User: The target is the bacterial HTH-type transcriptional regulator SinR.

Target sequence: MVRKSSDSLRTVLAENIKTFRREKGFSQEELAERCGLHRTYIGSVERHERNVTLSTLEVLASTLGVTVPELLTERESPSNNEQMGKLE

Starting nanobody, numbered sequentially along the chain: QLQLVESGGGLVQAGGSMRLSCAASGSFDEDVDGWHRQAPGKQRELVAAIFESFTYYDDSVKGRFTISRDNTKNTVYLQMNSLKVEDTAVYYCARVVFTSEGIKQYWGQGTQVTVSS

Predicted structure:
């Protein structure tokens, strides 16, 4: 059963990259530098404007200290005080 | 079109074992396979995932569950050992595929796993 379009997963990916990047304290420029990618690439991924290859996703995951499945899994929206911005 | 069909769920006593299967009707070279579960009143959560030789497990199942993949059968398995009542949920398989047209995610219909004390 197909549940979601590629647009939804692209949104999930973009939000997760943004979240984990911020947890590491990285700007888009700093993340790009660490991944060997151009800053505009990171920006376009976070704006849902670019498809990522699996190999690029592997580099992003490694740099962010997470796994590829974690980047592709919808995270619970913060309902209160403990969620995104307070995790270190 | 890719279809995912789960099987193997049912009733099992705590401490027991169960193996779930997820058969796919199509195959792709680049995909990430996973098992998710949704307990009553809770949000769906990632339980385990597999990509090439890389695996991921939620901390609550690490050491008890094993995900594996048989590429010749296009089937992903979840071996669940030392089952607890807290593992009771509907289990869904999911596959993320990477295509030139974008990233696509497919879900199975779910299979109930009930662990009784």
């Amino acid at each position: 059963m197909v549940r979601k379009s590629s647009d939804s997963l692209r949104t999930v990916l973009a939000e997760n990259i943004k979240t984990f990047r911020r947890e590491k304290g990285f700007s888009q420029e700093e993340l790009a530098e660490r991944c060997g990618l151009h800053r505009t690439y990171i920006g376009s991924v976070e704006r849902h404007e670019r498809n990522v290859t699996l190999s690029t996703l592997e580099v992003l995951a490694s740099t962010l200290g997470v796994t590829v499945p974690e980047l592709l899994t919808e995270r619970e929206s913060p309902s209160n005080n403990e969620q995104m911005g307070k995790l270190e | 079109q890719l279809q995912l069909v789960e099987s193997g769920g049912g009733l099992v006593q705590a401490g027991g074992s169960m193996r779930l299967s997820c058969a796919a009707s199509g195959s792709f070279d680049e995909d990430v396979d996973g098992w998710h579960r949704q307990a009553p009143g809770k949000q769906r959560e990632l339980v385990a995932a597999i990509f090439e030789s890389f695996t991921y497990y939620d901390d609550s199942v690490k050491g008890r569950f094993t995900i594996s993949r048989d590429n010749t059968k296009n089937t992903v398995y979840l071996q669940m050992n030392s089952l607890k009542v807290e593992d009771t949920a509907v289990y869904y398989c999911a596959r993320v595929v990477f295509t030139s047209e974008g990233i696509k995610q497919y879900w199975g219909q779910g299979t109930q796993v009930t662990v009784s004390s």

All structures and binding effects here are computed, with no experimental test behind them.

What do the binder mutations G102->N and I103->Q do to binding?

Reply: Negative, by prediction. In CDR3, I103 rests against target L9, while G102 grazes target R10 and N51. The variant has no reliable pose. Polar glutamine may suit that leucine poorly, but the two mutations' effects cannot be separated.

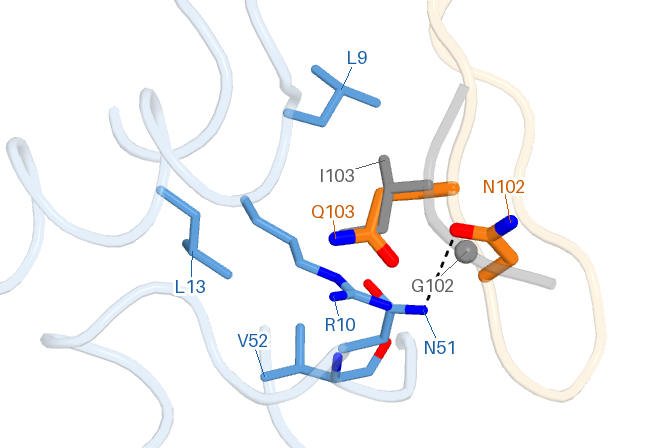
G102->N and I103->Q, with old side chains gray, new ones orange, and target residues including L9, R10 and N51 blue. Here and below, any dashes link polar atoms that lie close in one sampled model; the text follows the consensus of the predictions, so the two can differ.

User: Might F51->Y, F98->I and G102->L bind more poorly?

Reply: No; predicted binding is similar. Y51 keeps target L54 and E58 and adds V68 and P69, while the smaller I98 loses target L57. L102 stays peripheral, and binder E101 and I103 engage target N51. Gains may offset losses, and the start remains the working design.

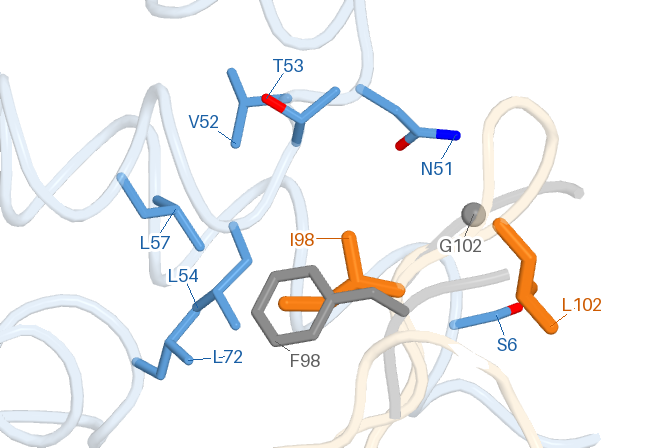
F98->I and G102->L, with target N51, T53, L54 and L57.

User: Before I order E30->V, F54->Q and Q105->V, do they hurt binding?

Reply: Yes, predicted binding suffers. Originally E30 lies against target L54, F54 covers target T67 and P69, and Q105 skims the target's N-terminal region. Losing the ring could cost packing, but the new contacts are uncertain.

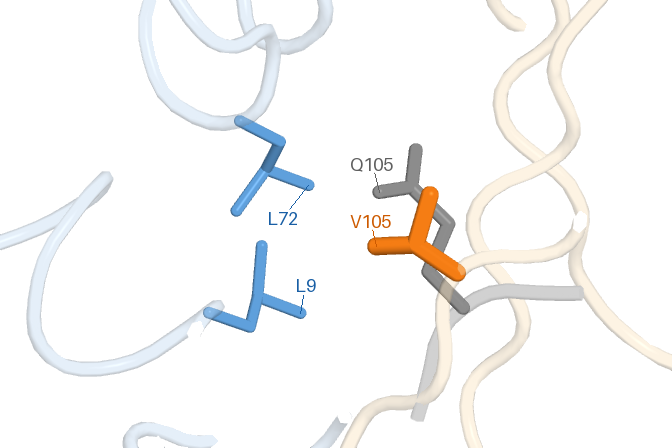
Q105->V, with target L9 and L72.

User: What's the effect of F54->Y with Q105->S?

Reply: Negative in the model. A hydroxyl joins the ring that meets target T67 and P69, and serine shortens a marginal CDR3 contact. Without a dependable pose, the cause is unclear.

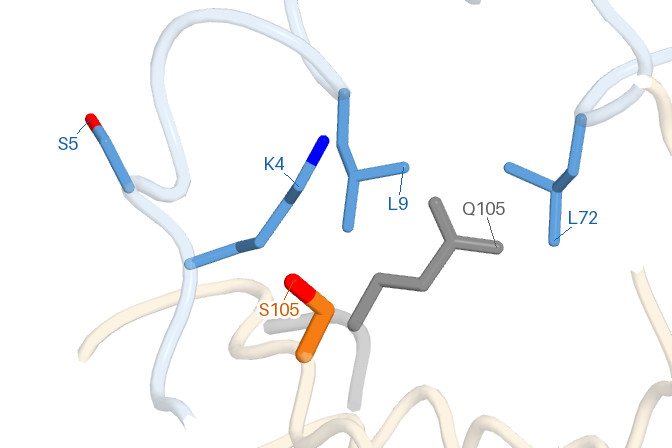
Q105->S, with target K4, S5, L9 and L72.

User: Might V32->W, E52->Q and F98->R weaken binding?

Reply: Yes, poorer binding is expected. Q52 removes a negative charge near target E58, but the others alter hydrophobic contacts: V32 with target L72, and F98 with target T53, L54 and L57. Added bulk and charge might outweigh the relief, though the variant cannot be placed reliably.

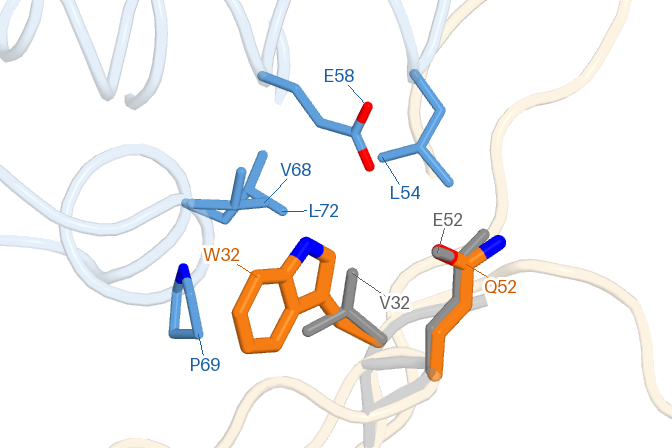
V32->W and E52->Q laid onto the working design's pose, with target L54, E58 and L72.

User: Would E101->H, G102->W and Q105->W hurt?

Reply: Yes, modeled binding suffers. E101 and G102 only brush target R10 and N51, as Q105 does target K4 and L9. These margins may not accommodate so many rings, but no trustworthy pose shows it.

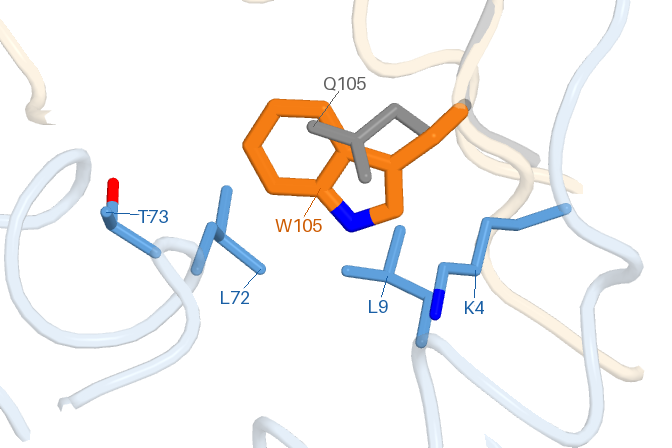
Q105->W laid onto the working design's pose, with target K4, L9 and L72.

User: What about G102->L alone?

Reply: Negative, as computed, with an uncertain pose. Glycine makes little contact with target R10 and N51, so its value may be loop flexibility. Leucine is tolerated alongside F51->Y and F98->I, suggesting that its cost depends on context.

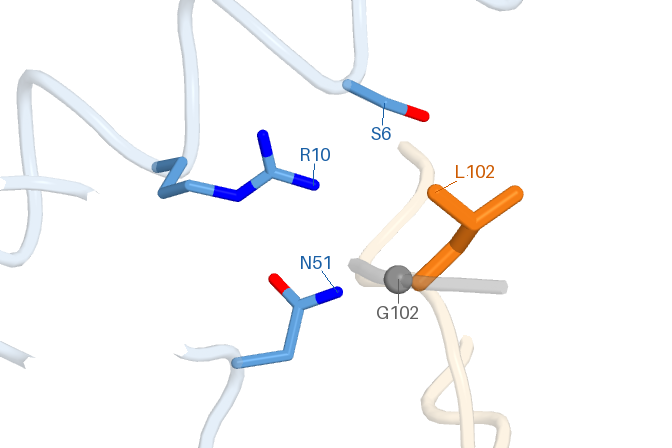
G102->L, with target S6, R10 and N51.

User: Should I expect poorer binding from F51->A, F98->Y and S100->R?

Reply: Yes, that is the prediction. Alanine removes the ring against target L54 and E58, tyrosine adds polarity near target L54 and L57, and arginine replaces a small residue beside target N51. The pose is unresolved, and no single mutation can be blamed.

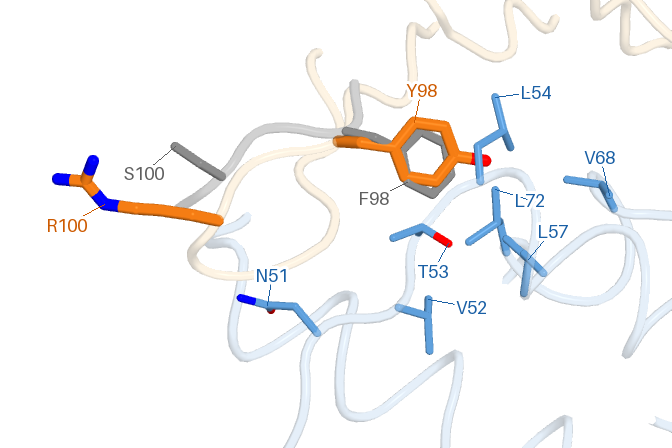
F98->Y and S100->R laid onto the working design's pose, with target N51, L54 and L57.

User: Before I order D31->Y, F54->Y and E101->S, do they hurt?

Reply: No, they are predicted to be essentially neutral. Binder position 31 makes no lasting contact either way, Y54 loses the packing against target T67 and P69, and S101 still grazes target N51. The contacts do not explain why that loss is tolerated. The working design is still the start.

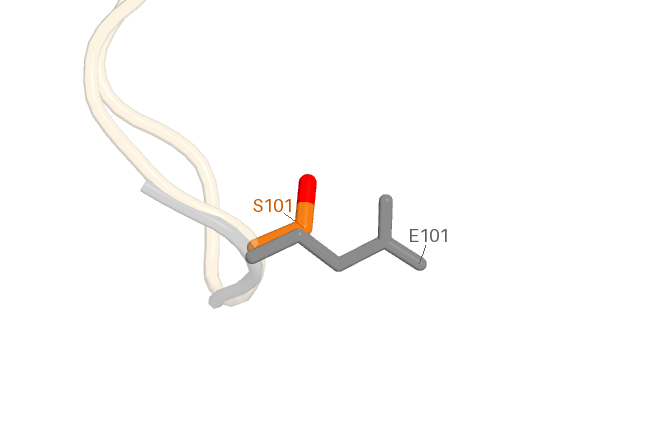
E101->S, with no target residue near enough to draw.

User: What's the effect of V96->W, F98->W and I103->Y?

Reply: Negative, the model suggests. Between them, the original CDR3 residues cover target L9, T53, L54, L57 and L72. Enlarging all three may overcrowd this leucine-rich surface, although no reliable pose emerges.

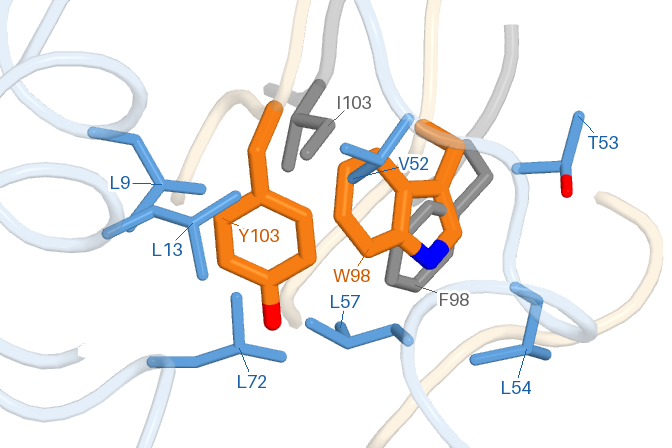
F98->W and I103->Y laid onto the working design's pose, with target L9, L54, L57 and L72.

User: Might the F51->G design bind more poorly?

Reply: No; it is predicted to bind better and becomes the working design. Glycine gives up the CDR2 ring's contacts with target L54 and E58, but binder V32 now meets target L54, S53 hydrogen-bonds to target E58, and F54 reaches target V68. The like-charge pairing of binder E52 with target E58 also disappears. Removing the ring plausibly lets its neighbors settle better. The earlier F51->A comes with other mutations, which could mask such a benefit.

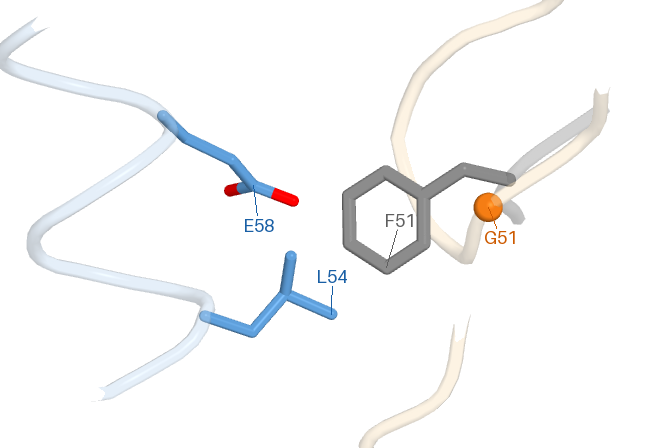
F51->G, with target L54 and E58.

User: Does adding A49->L hurt?

Reply: Yes, predicted binding suffers greatly. The alanine sits against target P69, and leucine leaves no credible pose. There is probably too little room for a branched side chain.

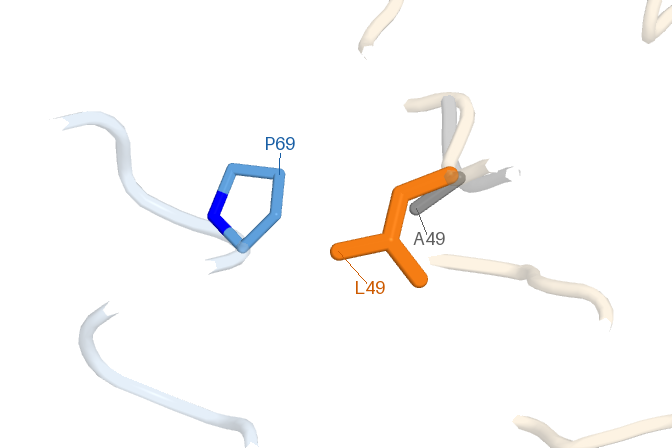
A49->L, with target P69.

User: What's the effect of E52->M with K104->Y?

Reply: Positive, by prediction, and both join the working design. Where E52 has no stable contact, M52 lies against target L54 and S55 and makes a backbone hydrogen bond to target E58. K104 only brushes target L9, whereas Y104 rests on target S5 and S6.

The pose shifts: binder S53 and F54 add contacts with target E58, while A49 leaves target P69 and V96 leaves target L9. Uncharged methionine seems better suited to a site beside a leucine and a glutamate, but either mutation could drive the gain.

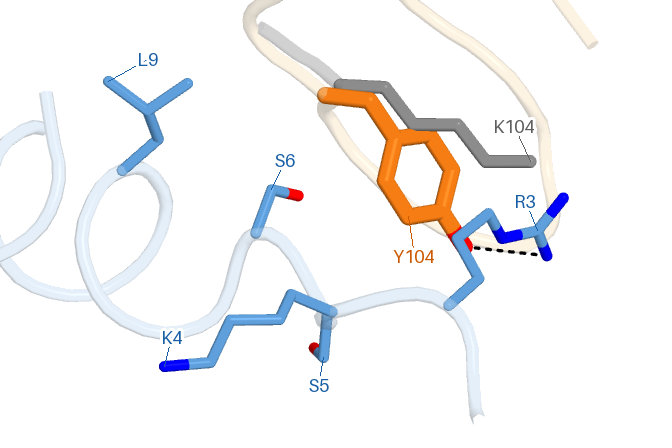
K104->Y, with target S5, S6 and L9.

User: Might F54->V, E101->R and G102->E weaken binding?

Reply: Yes, far poorer binding is expected. V54 keeps target P69 but loses E58 and V68, and binder M52 loses its contacts as the pose moves. At formerly marginal positions, R101 makes a backbone hydrogen bond to target R10, while E102 forms a salt bridge with it and hydrogen-bonds to target S8. These and other new contacts apparently cannot make up for the CDR2 losses.

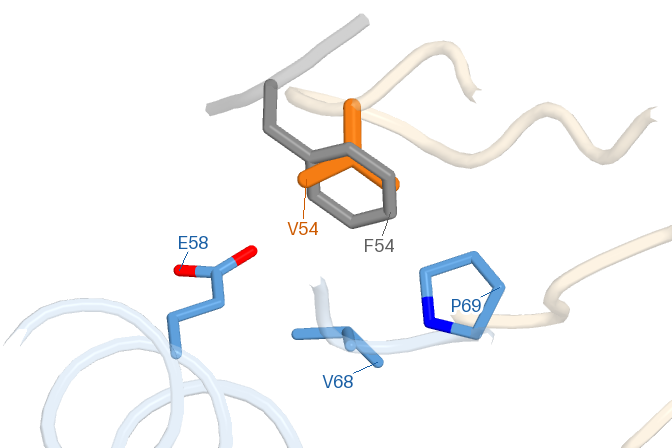
F54->V, with target E58, V68 and P69.

User: Before I order D31->Y, Y56->W and Q105->E, do they hurt?

Reply: No, they are predicted to help greatly, and all enter the working design. Y31 still only grazes target L54, W56 keeps target T67 and P69, and E105 lightly touches target R3 and K4 as well as L9. Binder E30 gains hydrogen bonds to the side chain and backbone of target S55. These bonds, a broader ring and charge complementarity may all contribute, but none is isolated.

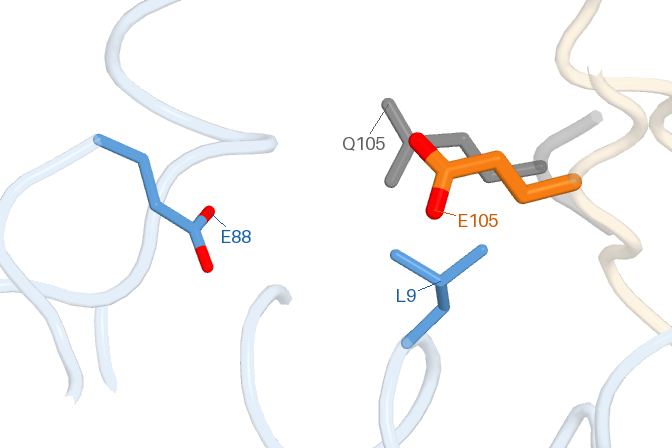
Q105->E, with target L9 and E88.

User: What's the effect of F54->M?

Reply: Negative, as modeled. Methionine meets the same target residues, E58, V68 and P69, while binder M52 trades packing against target S55 for E58. A flat, rigid ring may fit here better than a flexible chain, so F54 stays.

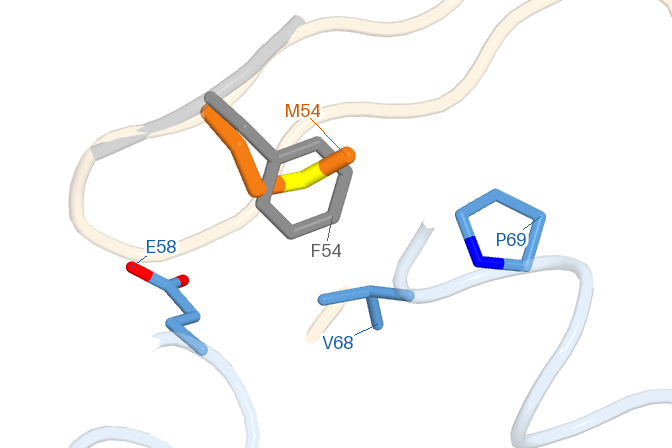
F54->M, with target E58, V68 and P69.

User: Which design is best overall, and what does this target want?

Reply: The best carries D31->Y, F51->G, E52->M, Y56->W, K104->Y and Q105->E. It is predicted to bind far better than the start, with a confidently modeled interface.

Its sequence: QLQLVESGGGLVQAGGSMRLSCAASGSFDEYVDGWHRQAPGKQRELVAAIGMSFTWYDDSVKGRFTISRDNTKNTVYLQMNSLKVEDTAVYYCARVVFTSEGIYEYWGQGTQVTVSS

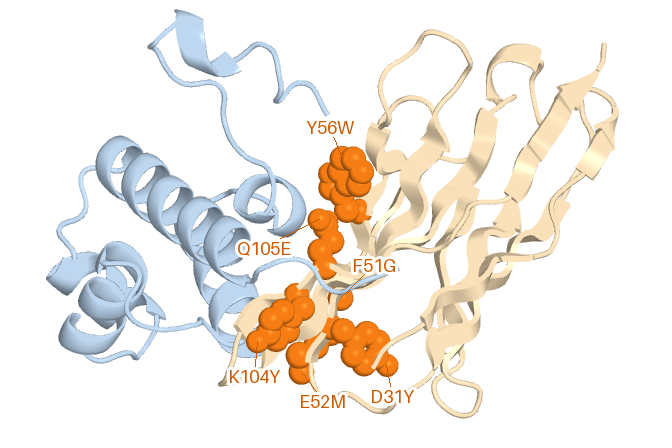
The whole final complex, with the target pale blue, the binder pale orange, and side chains that differ from the start as orange spheres.

The predictions favor hydrophobic packing edged with hydrogen bonds. Binder V32, M52 and F98 gather around target L54, aromatic F54 and W56 join L46 around target P69, and I103 covers target L9. The hydrogen bonds run from binder E30 to target L54 and S55, from M52 and S53 to target E58, and from S100 to target N51. Binder aromatics Y104, Y106 and W107 meet the target's N-terminal stretch.

On the binder, the predictions also favor glycine at 51 and 102, a small residue at 49, and probably an uncharged one at 52. They argue against removing the ring at 54, enlarging several CDR3 residues at once, or trading central packing for a peripheral salt bridge.